Researcher: The target is an IrrE N-terminal-like domain-containing protein from unclassified Kyanoviridae: MNYKQFLRESTEKQIKSFTEFVKDYLELDSLPKIVVINDPKFSIENKTFGCFDLMNDVIKIQISNRHPLDVFRTLAHELVHFQQKKSGKEMSGETGSDCENEANSVAGEILRHYTKTVSNHGYK

The starting minibinder is: SKRDEVRALEEEMLQYLKDFEDATAARIQQAEAGLSGDGASGDPWSPEDIELFKEESRKFFANLREFFREFLEEAMKKVNQ

The two are predicted to dock like this:
Amino acid sequence: MNYKQFLRESTEKQIKSFTEFVKDYLELDSLPKIVVINDPKFSIENKTFGCFDLMNDVIKIQISNRHPLDVFRTLAHELVHFQQKKSGKEMSGETGSDCENEANSVAGEILRHYTKTVSNHGYK
Amino acid sequence: SKRDEVRALEEEMLQYLKDFEDATAARIQQAEAGLSGDGASGDPWSPEDIELFKEESRKFFANLREFFREFLEEAMKKVNQ
Repeated sequence: MNYKQFLRESTEKQIKSFTEFVKDYLELDSLPKIVVINDPKFSIENKTFGCFDLMNDVIKIQISNRHPLDVFRTLAHELVHFQQKKSGKEMSGETGSDCENEANSVAGEILRHYTKTVSNHGYK
Repeated sequence: SKRDEVRALEEEMLQYLKDFEDATAARIQQAEAGLSGDGASGDPWSPEDIELFKEESRKFFANLREFFREFLEEAMKKVNQ
């Protein structure tokens, strides 16, 4: 097994574990589908590291050359959008919107809680 | 040769680490620039979150270097069998 495949598989396991942490934190009844993208061209072409597809309940997240906590913060942000949709909020992706401000704020809170709860964030 | 393959692996891993560290440093600089009033879009970070991320990045790369060292040692053991 080459080291890139090992690192990718390890990161995907950490994403699953982190997603369960966020599910508990946000008290979600269900989870969206999470598609892991390991291609830096995704971020260049889409001008984003992650997105939430409202129509299909899919989160896409780019992981290539990204620190796990940066990936996790993006993922938490998108999971807050999933929570907002399930709550019936009117969704806008605009910078400065109430939904976007909430997603950014709650993602920060989640990361701060996660780092206090879990001391190992890499390939340990 | 198998020994040449391990040397090529080591060179690739060193380049991977350099690119990864450079990308992380660029991300930190981007987050720090956002403190000066970038209101467009993105993922705003508080100063405290930036300092936490810097600390965790140092730990992460120390761990990744150790993982690569262990991986290369295992690969060389197989060459010597």

Modeller: All structures and binding effects here, however plausible, are computed rather than measured.

Researcher: How would changing the binder's L to V at position 9, L to F at 52 and F to D at 67 affect the interaction?

Modeller: It is predicted to weaken greatly, with no reliable bound structure. Originally, L9 touches target Y3, L52 target T115, and F67 target F6 and L7. A charge against that last, oily pair is probably costly. The starting design remains our template.

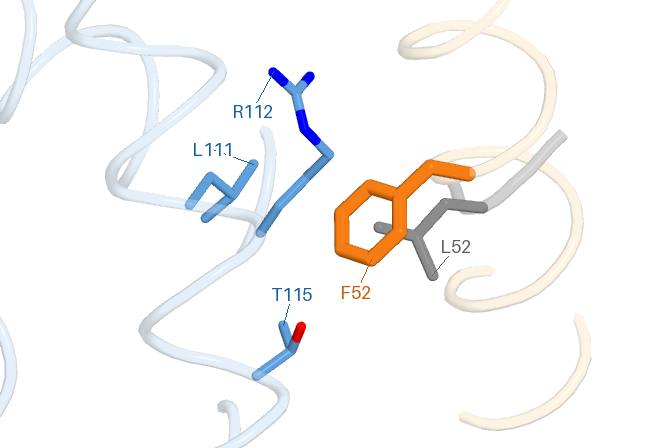
L to F at 52 near target R112 and T115, with the old side chain gray, the new orange and target residues blue. Here and below, any dashes link polar atoms that lie close in one sampled model; the description keeps to bonds found in a majority of the models.

Researcher: With E to L at 12, F to N at 20 and E to R at 56, does the binder hold on differently?

Modeller: Yes, it is predicted to lose hold badly, with no dependable placement. The changes remove E12's salt bridge to target K4, F20's ring against target N65 to H67, and the acid beside target L69. Any could matter.

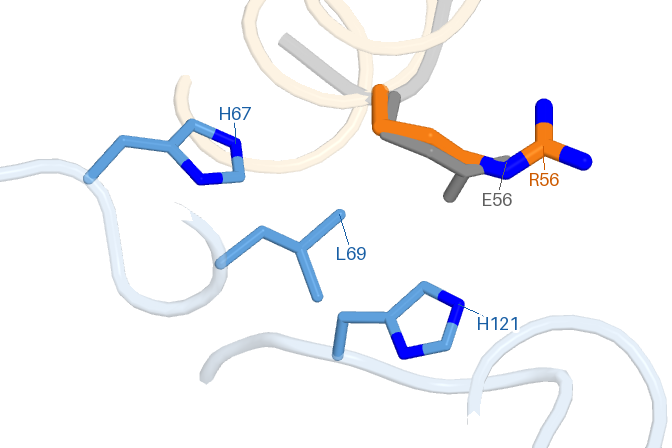
E to R at 56, overlaid on the earlier pose, near target H67 and L69.

Researcher: Is E to W at 12, F to Y at 53 and F to L at 67 an improvement or a regression?

Modeller: A predicted regression. W12 rests against target K4 and L7 but loses the salt bridge and the hydrogen bond to target Y3. Y53 loses target H67, and the smaller L67 only grazes target F6 and L7.

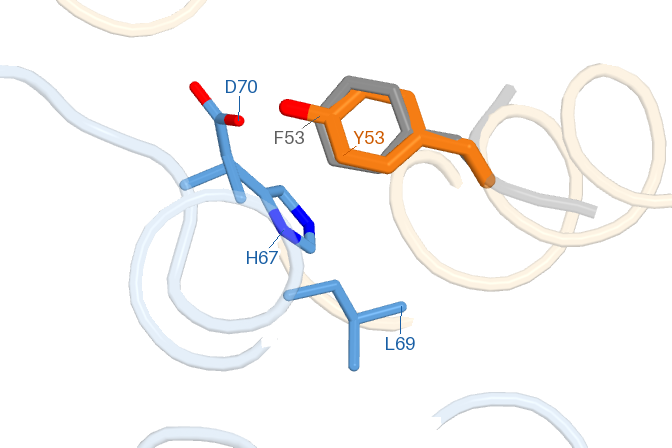
F to Y at 53 near target H67, L69 and D70.

Researcher: What would E to D at 12, G to P at 37 and F to M at 71 do?

Modeller: They are predicted to strengthen binding. The shorter D12 keeps the bridge to target K4 and adds a backbone hydrogen bond with target Y3. P37 gives the loop a new contact with target F49 and may stiffen it. M71, in the second helix, keeps target Y3 and adds target M1. The credit can't be divided, but this becomes the template.

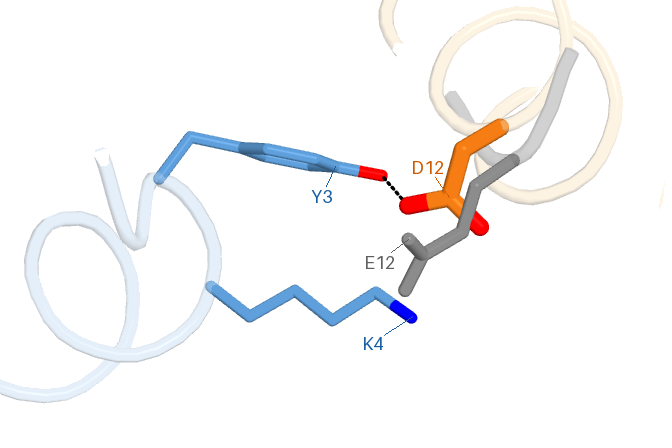
E to D at 12 near target Y3 and K4.

Researcher: Does the hold change with P to T at 37, F to D at 60 and E to K at 70?

Modeller: Yes, it loosens in the prediction. T37 only brushes target F49. D60 hydrogen-bonds to target H67 and H121 but abandons target P68 and Y123, suggesting that polar bonds poorly replace the ring's packing. Binder position 70 makes no lasting contact either way.

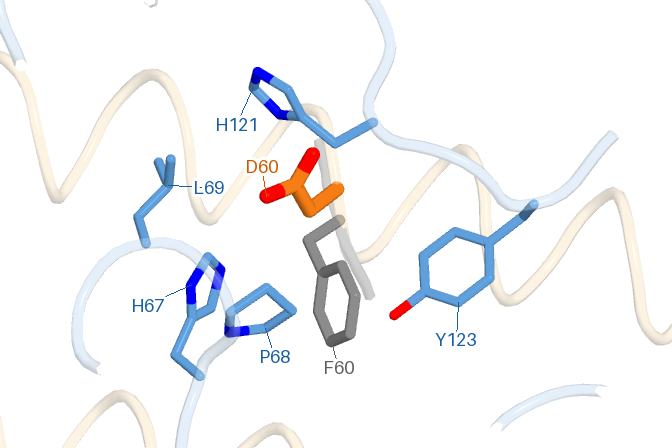
F to D at 60 near target H67, P68, H121 and Y123.

Researcher: How does Y to H at 16, D to G at 38 and L to M at 52 compare?

Modeller: On par in predicted binding, so the template stays. H16 keeps target Y3 but loses K4 and L7, G38 gives up target T48, and M52 still meets target T115. The lost contacts appear dispensable here.

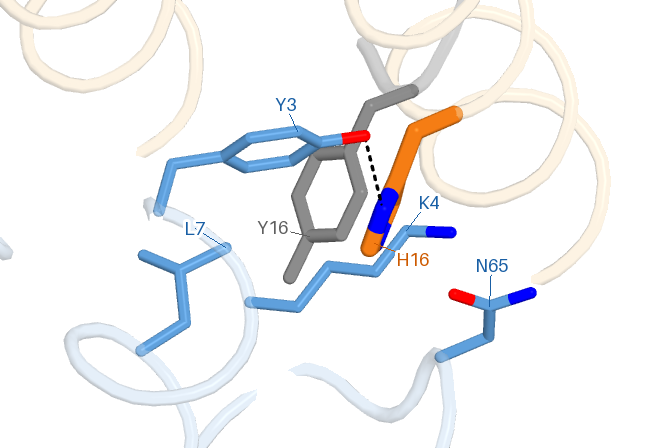
Y to H at 16 near target Y3, K4 and L7.

Researcher: How would G to Y at 42, D to Y at 43 and F to M at 67 alter things?

Modeller: Predicted binding hardly changes, and the template stands. The loop loses G42's backbone hydrogen bond to target N104 and D43's salt bridge to target R73, though binder P44 gains N104. M67 loses target F6 but keeps L7, so a flexible, oily side chain seems tolerable there.

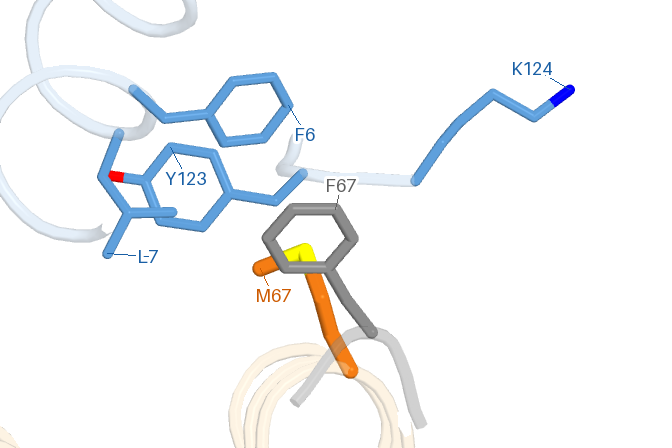
F to M at 67 near target F6 and L7.

Researcher: Is the grip different with D to M at 12, F to Q at 20 and G to L at 42?

Modeller: Yes, it is predicted to be far weaker. M12 retains the backbone bond with target Y3 but cannot pair with target K4's charge. Q20 loses target H67 and only skims N65 and R66. L42 loses target N104, but the previous design tolerates that, which points toward the other two changes.

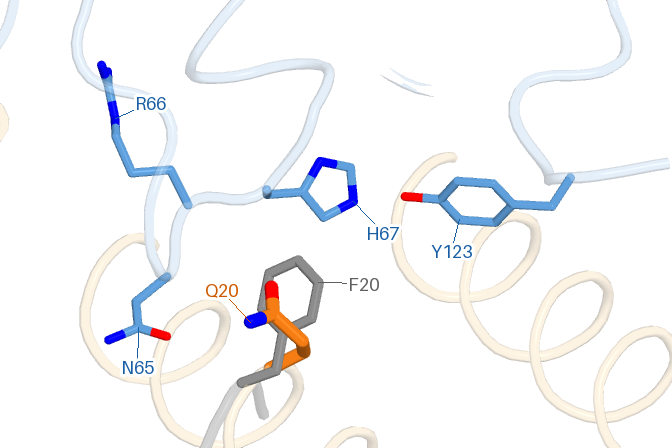
F to Q at 20 near target N65, R66 and H67.

Researcher: Is F to L at 20, R to Q at 27 and F to L at 68 better or worse?

Modeller: Worse, by prediction. L20 gains a backbone hydrogen bond with target N65 but loses H67. Neutral Q27 turns the salt bridge with target D70 into a hydrogen bond, and L68 keeps target Y3 but no longer reaches L7.

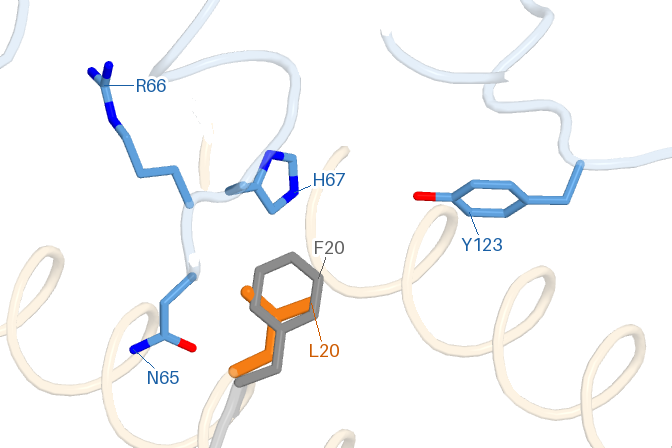
F to L at 20 near target N65, R66 and H67.

Researcher: What would F to Y at 53, F to Y at 60 and E to P at 70 do?

Modeller: They are expected to weaken binding sharply. Y53 keeps its contacts and adds a hydrogen bond to target D70, while Y60 loses target H67. Those shifts explain little. P70 stays off the target, but proline may disrupt the second helix.

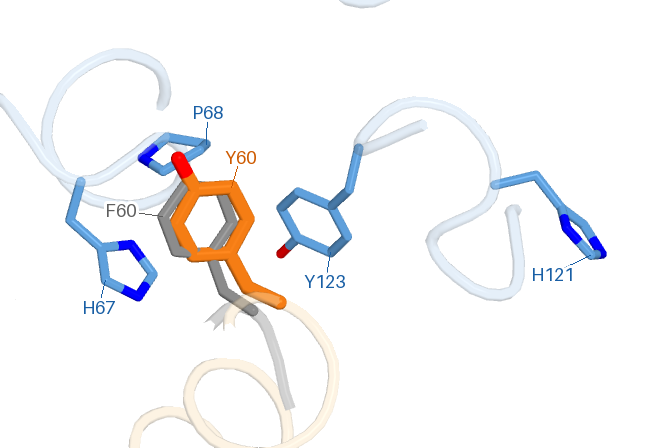
F to Y at 60 near target H67, P68 and Y123.

Researcher: Does R to H at 27, L to F at 64 and E to F at 70 change the hold?

Modeller: Yes, the predicted hold is much poorer. H27 replaces the salt bridge to target D70 with a hydrogen bond, and binder P37 leaves target F49. F64 still meets target L7 and Y123, and F70 makes no stable contact, so the size of the drop isn't fully explained.

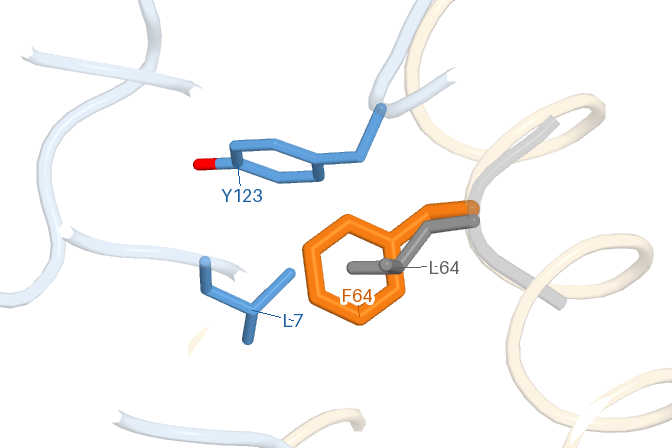
L to F at 64 near target L7 and Y123.

Researcher: Is R to N at 27, F to W at 67 and E to D at 70 a gain or a loss?

Modeller: A predicted loss. The larger W67 adds target Y3 and Y123 to F6 and L7, and binder position 70 stays clear. But N27 only hydrogen-bonds to target D70, and the loop releases target F49 and N104, which may outweigh the extra packing.

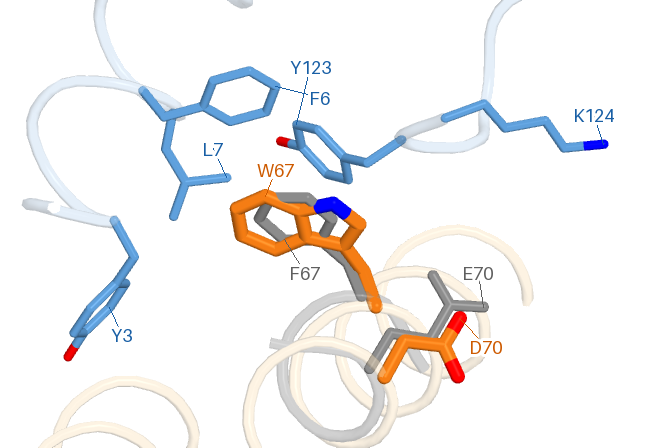
F to W at 67 and E to D at 70, with target Y3, F6, L7 and Y123.

Researcher: How would L to F at 9, L to F at 52 and F to K at 68 affect binding?

Modeller: They would weaken it severely in the prediction, leaving no trustworthy complex. Bulkier rings replace the leucines against target Y3 and T115. K68 puts a charge where a ring lay against target Y3 and L7, a plausible culprit.

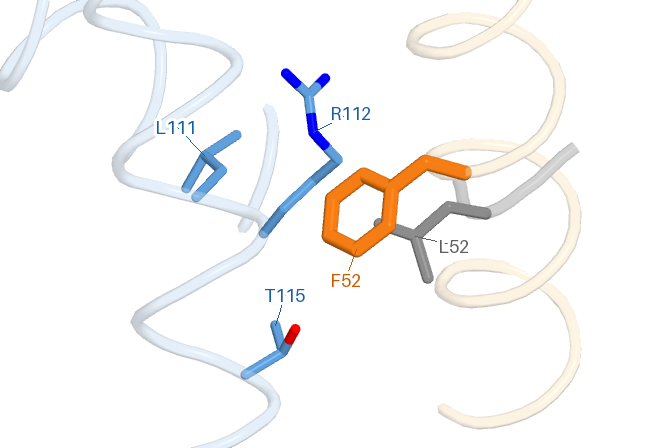
L to F at 52 near target L111, R112 and T115.

Researcher: With R to K at 27, L to F at 52 and F to I at 67, does it hold differently?

Modeller: Yes, less well in the model. K27 keeps the bridge to target D70 but nears the positive target R66. F52 adds target L69 to T115. Branched I67 trades target F6 and L7 for Y123, and the loop loses target F49. Keeping the charge at 27 isn't enough here.

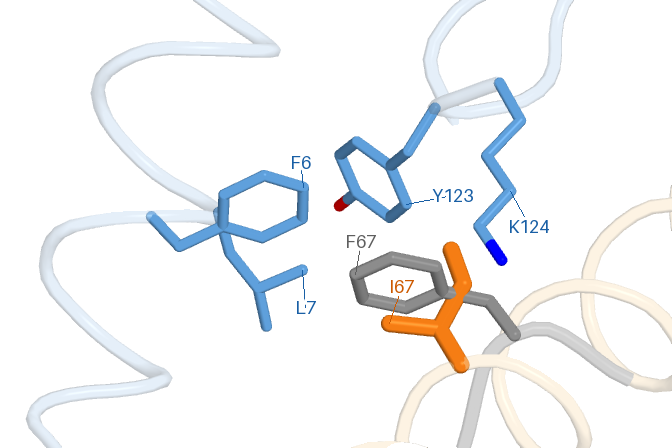
F to I at 67 near target F6, L7 and Y123.

Researcher: Is D to V at 12, F to E at 20 and P to H at 37 an improvement or a regression?

Modeller: A large predicted regression, without a credible bound arrangement. The design removes the acid pairing with target K4, the ring against target N65 to H67 and the proline on target F49, so the blame can't be assigned.

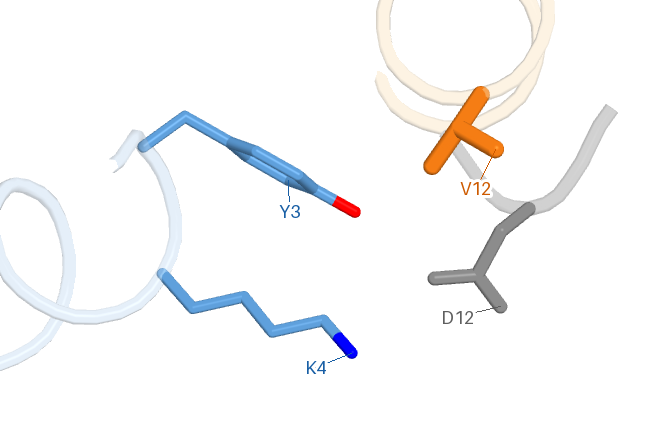
D to V at 12 near target Y3 and K4.

Researcher: What would T to V at 24, S to P at 46 and K to V at 59 do?

Modeller: They are predicted to strengthen binding, and this becomes the template. Direct contacts hardly explain it: V24 adds a faint touch of target N65 to H67, P46 one of target R73 to R112, and position 59 stays uninvolved. Elsewhere, binder R27 gains target F49 and binder D38 gains target K47, while binder F53 loses target L69. Proline may help by steadying the loop.

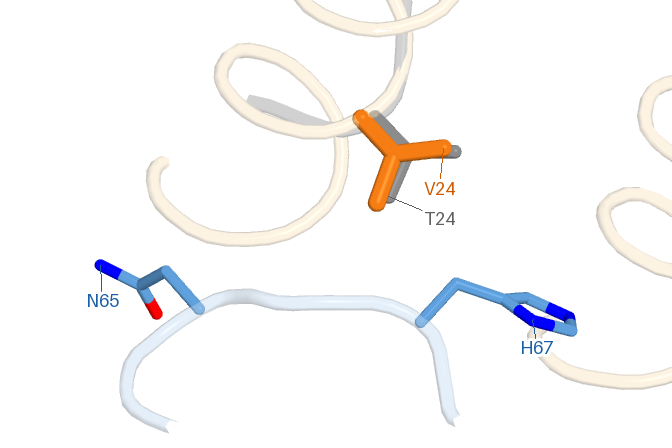
T to V at 24 near target N65 and H67.

Researcher: Does D to E at 49, F to S at 53 and E to Q at 56 alter the grip?

Modeller: Yes, it is predicted to fall away sharply, with no convincing placement. In the template, D49 bridges target R73 and R112, F53 covers target H67 and D70, and E56 meets target H67 and L69. Shrinking the ring to serine may cost most, though no design isolates that.

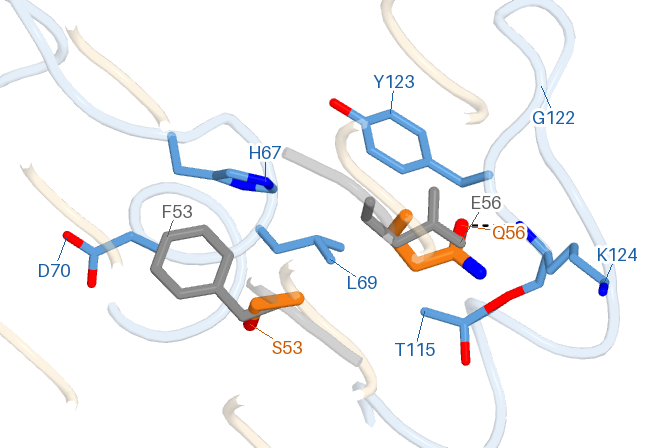
E to Q at 56 and F to S at 53 near target H67, L69 and D70.

Researcher: Which design is best overall?

Modeller: The template with D12, V24, P37, P46, V59 and M71, predicted to bind far better than the start: SKRDEVRALEEDMLQYLKDFEDAVAARIQQAEAGLSPDGASGDPWPPEDIELFKEESRVFFANLREFFREMLEEAMKKVNQ

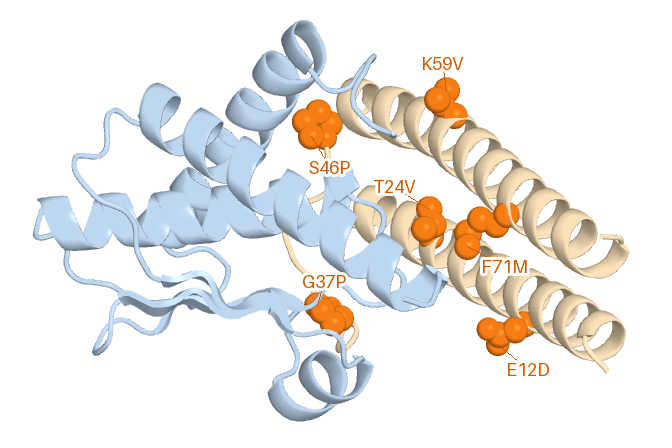
The final complex, target pale blue and binder pale orange, with changed side chains as orange spheres.

Researcher: What does this target want from a binder?

Modeller: The predictions favor hydrophobic cover for target Y3, F6 and L7, supplied by binder L9, M13, Y16, L64, F67, F68 and M71. They favor phenylalanines at binder 20, 53 and 60 around target N65 to D70, and proline at 37 against target F49. Charges pair up: binder D12 with target K4, binder R27 with target D70, and binder D49 with target R73 and R112.

They disfavor charges at binder 60, 67 and 68, polar replacements at 20 and 53, losing the acid at 12 or the arginine at 27, and probably proline within the second helix. Binder positions 16, 38, 42 and 43 look more forgiving. Because changes come in groups, each preference is an inference.